Student: The target is a ribonuclease H1 N-terminal domain-containing protein from Penicillium, and the binder is a 69-residue minibinder.

Target sequence: MYVLYKGRVDRPTIFSSWASVHPRVTGVCGAEFKEVNNLEEARASMKAKGIKEYDEVIRSTVHGSHRKARGKYYAVALGKTTGIFEDWGEVENATKGVKYACQQRFDTESEAKEFIDDWNEAFADIWRQEIRDGLKDGWRVKSLDLDLASVLTKRSNEANAESDLVSRLNQLEVSKLAR

Starting binder: QKVTPEQFAEVIKILVFVLHMNGISAKRIHEVAKDLLEWFLEMKDEEDEVDEDELMREVDEVMNEAFNQ

The two are predicted to dock like this:
Amino acid sequence: MYVLYKGRVDRPTIFSSWASVHPRVTGVCGAEFKEVNNLEEARASMKAKGIKEYDEVIRSTVHGSHRKARGKYYAVALGKTTGIFEDWGEVENATKGVKYACQQRFDTESEAKEFIDDWNEAFADIWRQEIRDGLKDGWRVKSLDLDLASVLTKRSNEANAESDLVSRLNQLEVSKLAR
Amino acid sequence: QKVTPEQFAEVIKILVFVLHMNGISAKRIHEVAKDLLEWFLEMKDEEDEVDEDELMREVDEVMNEAFNQ
């Protein structure tokens, strides 16, 4: 279990998966989170900090974070290659030289797939928040241009699509100013 | 300097492609688009008229295009 106090979230949140936390704290100045043994401890940690309004994102198939995996399924959520591997050598190749690579070992393929799904869900949610905040701030696209794309870039094709989005957002802001 | 409904629709179309290229499911992309639309409708001036159904049809069209390629 993870308690996220500060990061790429609207408010403090309890997560069951590291994949949900990783994209929300990676490269974030002042991010604040901790790992706890169970949900009761996570809720107690929120109460101890006087936090009354927080979310819980708990996967029904995830056991407590302290259970060591004995299986051979490695999930790579962020790396040169993403997917599920059964050999550590493949994982090392997929993550070598990748800043902020995200991977974890699981007993079952289902758990490994859920980890990747959790990371992707977090990624989509972060984009939703960044777009909303950009629209609210009158298209301060430079804040959208940057740290998210450079920190979380998965593939060259994805980088091109993200660059196009930033360019289009910049054009919209310039068009509004050009009267 | 508020964003027009047309500009919002364009941003959402681009976002759909970005999320799709990053492997995000159609269901999740639709949820993201709908959440942003609901937020946009709360933010807009009351005098602005927005056809919610048309905007969501445009999102669905982009999703079909993306997933059928």

How does the binder sit?

Tutor: It lays two helices against a mostly helical site. On binder helix 1, V11, I14, L15, V18 and L19 cover a hydrophobic patch that includes target W127, I131, L165 and L169. Binder N22 and the loop residue I24 meet target F123. On helix 2, R28 forms a salt bridge with target E121, while V32, L36 and W39 follow the target helix from R128 to K136. The structures are modelled, so every effect on binding is a prediction rather than a measurement.

Student: What is the verdict on V18M with W39F?

Tutor: Favourable; predicted binding goes up, and this variant becomes the current lead. V18 touches target W127 and L165, whereas the longer methionine reaches F123, W127, A161 and E162. F39 keeps tryptophan's contacts with target R132, L135 and K136, and binder D35 gains a salt bridge to R132. Methionine's reach may help, but the edits share the credit.

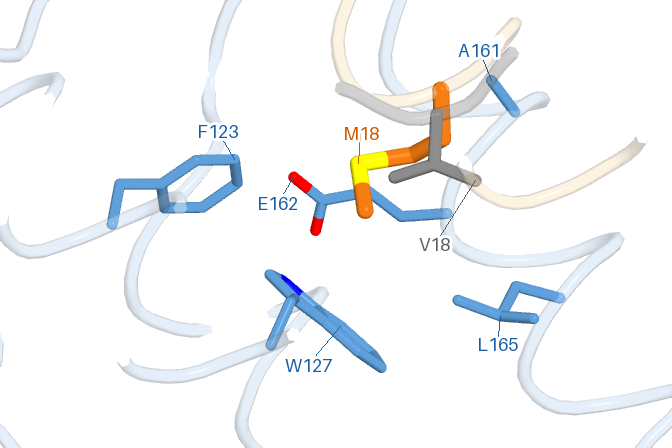
V18M is shown near target F123, W127, A161, E162 and L165, with the old side chain gray, the new one orange and target residues blue. Here and below, any dashes link polar atoms that lie close in one sampled model; the discussion ignores those that don't recur across predictions.

Student: How would you classify the effect of D35K with F39Y?

Tutor: Predicted binding is sharply decreased. The binder adopts a different pose, with neither new residue in steady contact. D35 pairs with target R128 and R132 in the current lead, so lysine there probably meets repulsion. The hydroxyl added at 39 may also contribute.

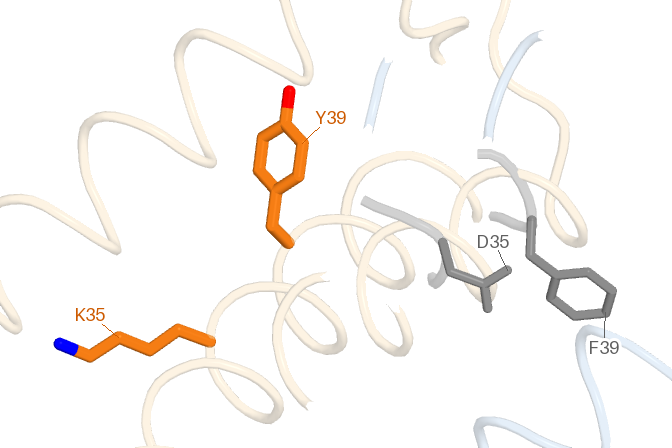
F39Y and D35K are shown with the old binder laid onto the new pose, and no target residue close enough to draw.

Student: How does a variant with L15V, M18I, N22D and L36D compare with the current lead?

Tutor: It is predicted to bind far more weakly, and no reliable pose emerges. In the lead, L15 and M18 touch target W127, N22 touches F123, and L36 lies against I131, R128 and R132. Shortening hydrophobic side chains and burying charges could both hurt.

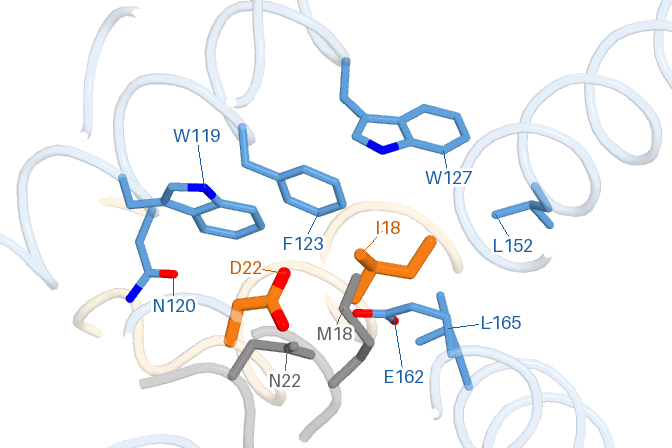
M18I and N22D are shown with target W119, N120, F123, W127, L152, E162 and L165.

Student: What verdict would you give M18Q with L36Q?

Tutor: Strongly unfavourable; predicted binding goes down, and the binder's placement becomes uncertain. Glutamine is close to both residues in size, so polarity is the likelier problem. Amides are costly to bury against groups such as target W127 and I131.

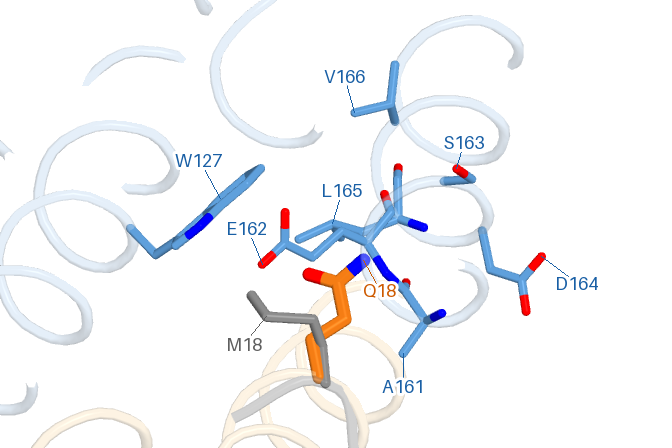
M18Q is shown on the earlier design's pose, near target W127 and residues A161 to V166.

Student: Does R28K with L36E increase binding, decrease it or leave it unchanged?

Tutor: Predicted binding is greatly decreased, with no dependable pose. Lysine keeps the charge that pairs with target E121, so L36E is the more drastic edit. Glutamate might seem suited to target R128 and R132, but leucine probably serves by covering their hydrocarbon stems and I131.

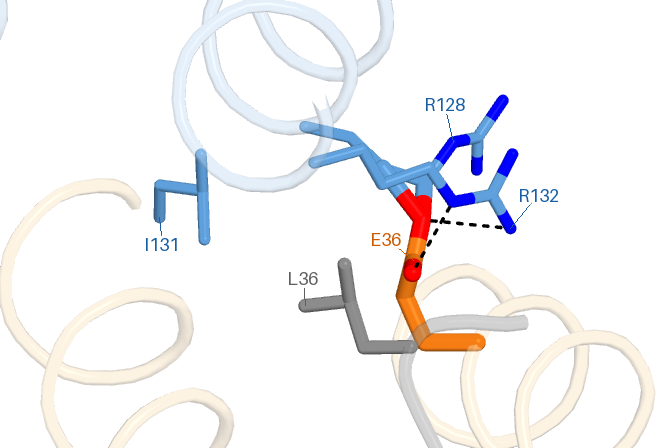
L36E is shown beside target R128, I131 and R132.

Student: Describe how the variant with I24T and D35V binds.

Tutor: Much more weakly than the current lead, by prediction, and without a settled pose. Threonine offers less hydrophobic surface than I24 presents to target N120 and F123. Valine cannot form D35's salt bridges to R128 and R132. Either loss could matter.

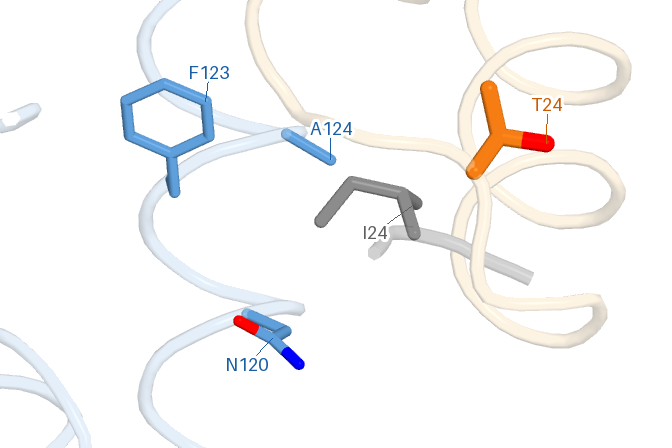
I24T is shown on the earlier design's pose, with target N120, F123 and A124.

Student: And the verdict on V3A, Q7Y, E10D and L36I?

Tutor: Unfavourable; predicted binding goes down. Y7 adds target W139 and K176 to glutamine's contact with L172. However, A3 loses W139 and only grazes L135, D10 lacks E10's salt bridge to R168, and I36 loses R132. The trimmed contacts seem to outweigh the added ones.

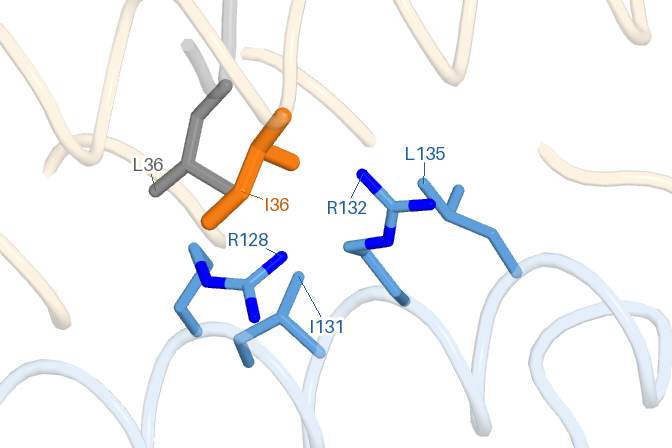
L36I is shown with target R128, I131, R132 and L135.

Student: How would you classify R28L with F40Y?

Tutor: Predicted binding is increased, and this variant becomes the current lead. L28 gives up the salt bridge to target E121 but still rests against it and adds A124. Y40 only brushes target L135, where F40 sits firmly. An exposed salt bridge can be worth less than snug nonpolar packing, which may explain the gain, though neither edit is isolated.

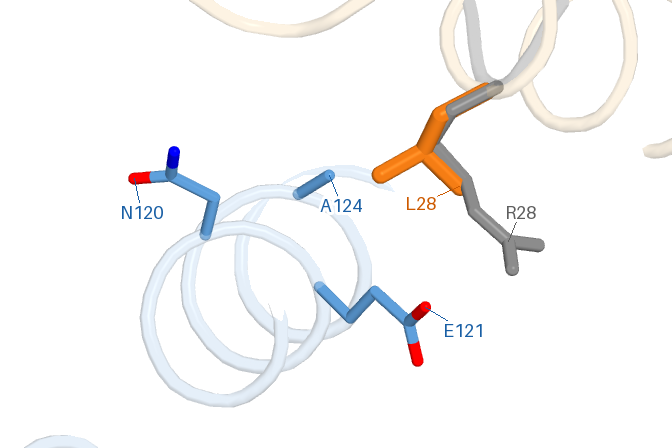
R28L is shown beside target N120, E121 and A124.

Student: How does Q1N with D35I compare?

Tutor: It is expected to bind far more weakly than the current lead, with no trustworthy pose. Q1 hardly contacts target K176, so suspicion falls on position 35. Like valine, isoleucine offers no polar partner to target R128 and R132, and its branching is less suited to a helix than leucine's.

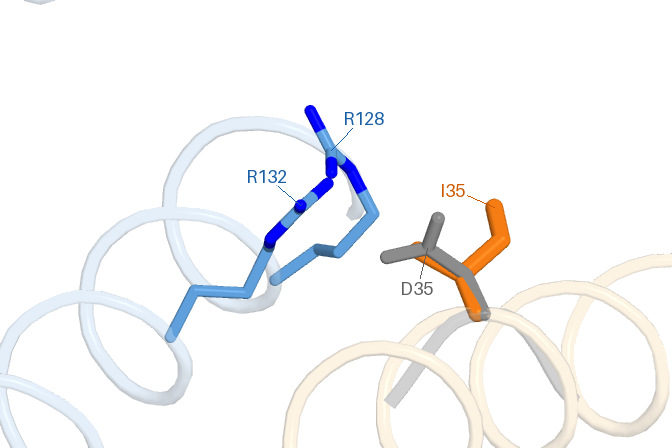
D35I is shown on the earlier design's pose, with target R128 and R132.

Student: What is your verdict on L15N, L19V, N22Q and F39Y?

Tutor: Strongly unfavourable; predicted binding goes down and the pose shifts. N15 keeps target W127 and picks up L146, V19 adds W127 to F123, Q22 trades F123 and E158 for L148, and Y39 loses K136. The binder also loses E10's salt bridge and M18's contact with F123. A polar residue at 15 may unsettle the hydrophobic face, but it is only one suspect.

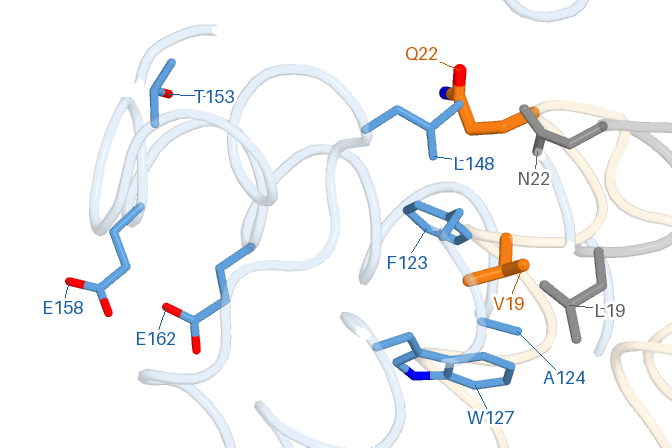
N22Q and L19V are shown with target F123, A124, W127, L148, T153, E158 and E162.

Student: Classify the effect of Q7R with I14V.

Tutor: Predicted binding is decreased. Q7 rests against target L172, whereas R7 hydrogen-bonds to its backbone. The smaller V14 touches L169 and L172 instead of L165 and R168. Uncovering that pair may cost more than the hydrogen bond returns.

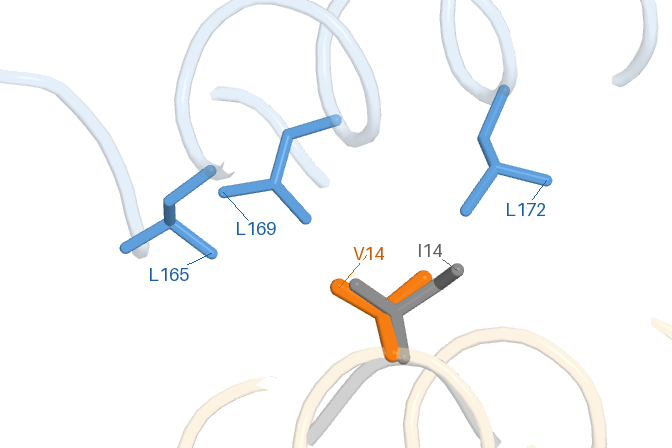
I14V is shown with target L165, L169 and L172, the old binder laid onto the new pose.

Student: How does the variant with M18K and N22K bind?

Tutor: More weakly than the current lead, the prediction says, and in a shifted pose. K18 retains only target W127 from methionine's contacts. K22 keeps F123, leaves E158 and reaches W119 and the backbone of A77. Binder E10 also loses its salt bridge. A charge at 18 probably suits this aromatic patch poorly.

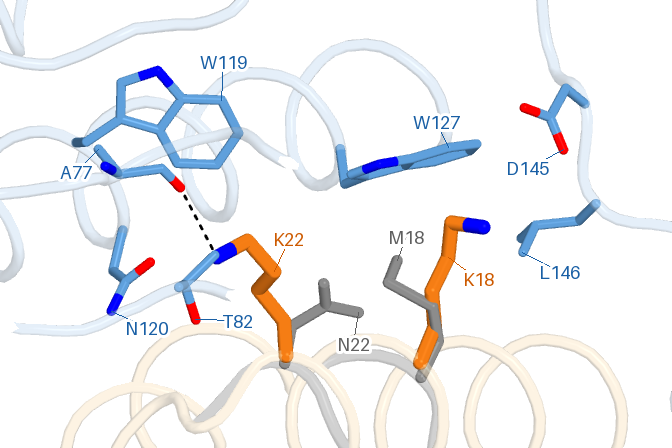
N22K and M18K are shown with target A77, T82, W119, N120, W127, D145 and L146, the old binder laid onto the new pose.

Student: What verdict would you give L28R with F39W?

Tutor: Unfavourable; predicted binding goes down. Both edits restore starting residues. R28 regains the salt bridge to target E121 but loses A124. W39 touches the same residues as F39, yet binder M43 loses L135 and K136, and D35 loses its bridge to R132. The larger ring may keep its neighbours off the target.

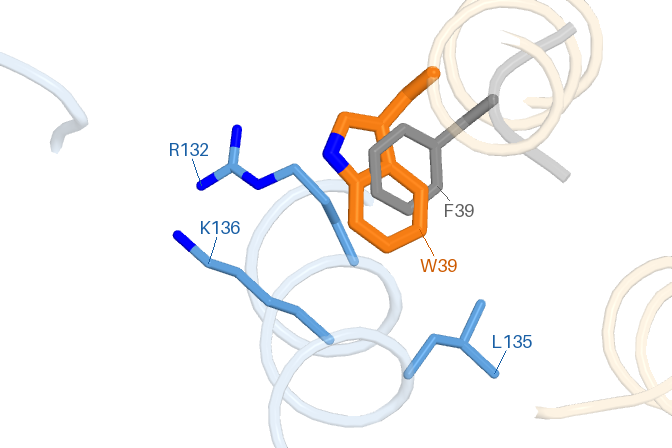
F39W is shown with target R132, L135 and K136.

Student: Where would you class V11L with V32E?

Tutor: Predicted binding is greatly decreased. L11 keeps target I131 but loses L172, and binder I14 comes away from L165. V32 rests on R128, while E32 forms a salt bridge with it and touches A124, but also approaches the like-charged D125. That repulsion, or leucine's shape, may be responsible.

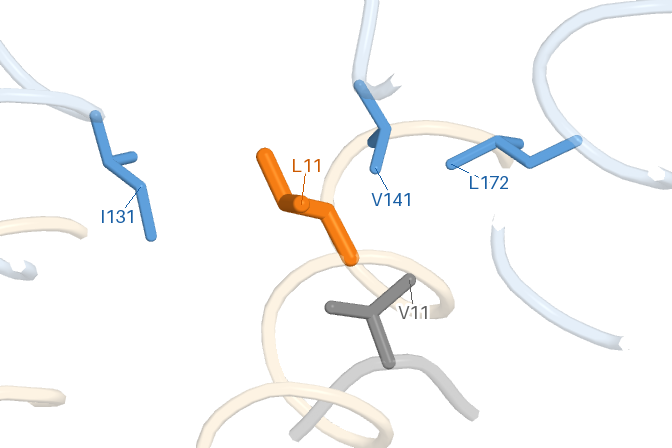
V11L is shown with target I131, V141 and L172.

Student: How does a variant with V11I, I14Y, D35N and K44L compare?

Tutor: It is predicted to bind more tightly and becomes the current lead. I11 adds target W139 and L169 to valine's I131 and L172. Y14 keeps L165 and R168, adds D164 and hydrogen-bonds to R168. N35 replaces the salt bridges with a hydrogen bond to R128, so a negative charge there appears dispensable. Position 44 makes no steady target contact before or after. Fuller packing along helix 1 plausibly helps, though no single edit can be credited.

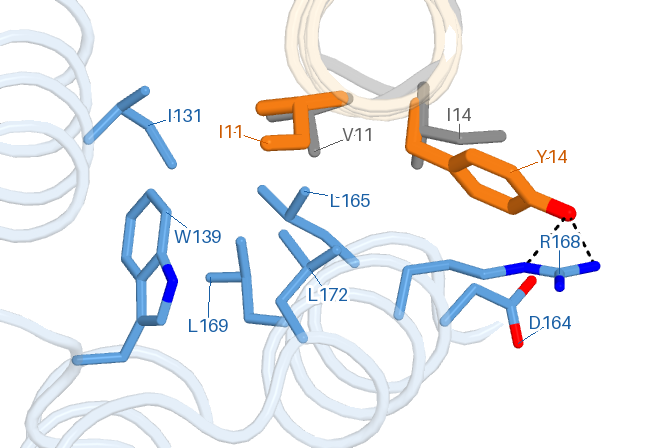
V11I and I14Y are shown with target I131, W139, D164, L165, R168, L169 and L172.

Student: What is the verdict on N22E with I24N?

Tutor: Strongly unfavourable; predicted binding goes down, and no convincing pose remains. In the current lead, N22 touches target F123 and hydrogen-bonds to E162, which would probably repel glutamate. Asparagine at 24 also removes a hydrophobic partner for F123.

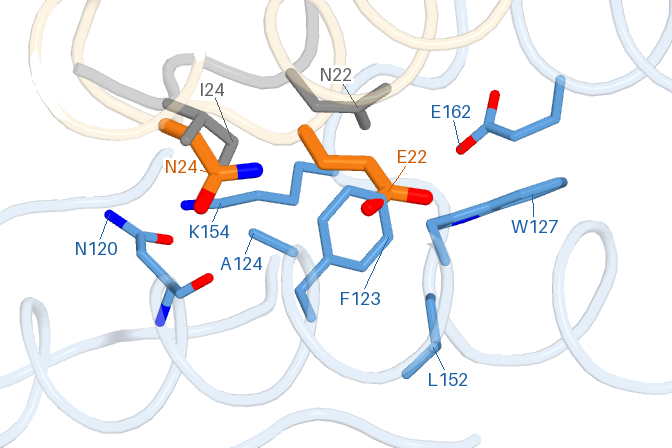
N22E and I24N are shown on the earlier design's pose, with target N120, F123, A124, W127, L152, K154 and E162.

Student: Which design is best overall?

Tutor: The one carrying V11I, I14Y, V18M, R28L, D35N, W39F, F40Y and K44L. Its modelled interface is confident, and it is predicted to bind far better than the start.

Final binder: QKVTPEQFAEIIKYLVFMLHMNGISAKLIHEVAKNLLEFYLEMLDEEDEVDEDELMREVDEVMNEAFNQ

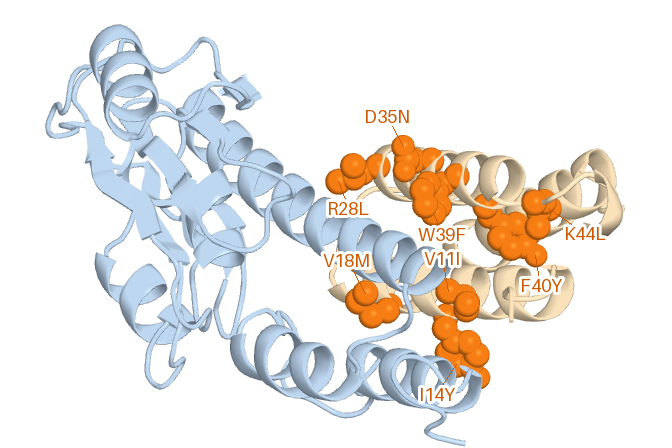
The whole final complex is shown with the target pale blue, the binder pale orange and side chains that differ from the start as orange spheres.

Student: So what does this target want from a binder?

Tutor: The predictions favour a broad hydrophobic face with polar partners at its edges. On binder helix 1, that means isoleucine at 11 against target I131, W139, L169 and L172, tyrosine at 14 against L165 and R168, and flexible methionine at 18 across F123 and W127. Binder L15, L19 and I24 extend that face. On helix 2, they favour leucine at 28 by target A124, valine at 32, leucine at 36 against I131, and phenylalanine at 39 against L135.

At the edges, they favour binder E10 for target R168, N22 for E162, and asparagine or aspartate at 35 for R128. They disfavour polar or charged replacements at 18, 24 and 36, charges at 22, glutamate at 32, lysine, valine or isoleucine at 35, and tyrosine at 39. Because the edits come in groups, each of these preferences is an inference.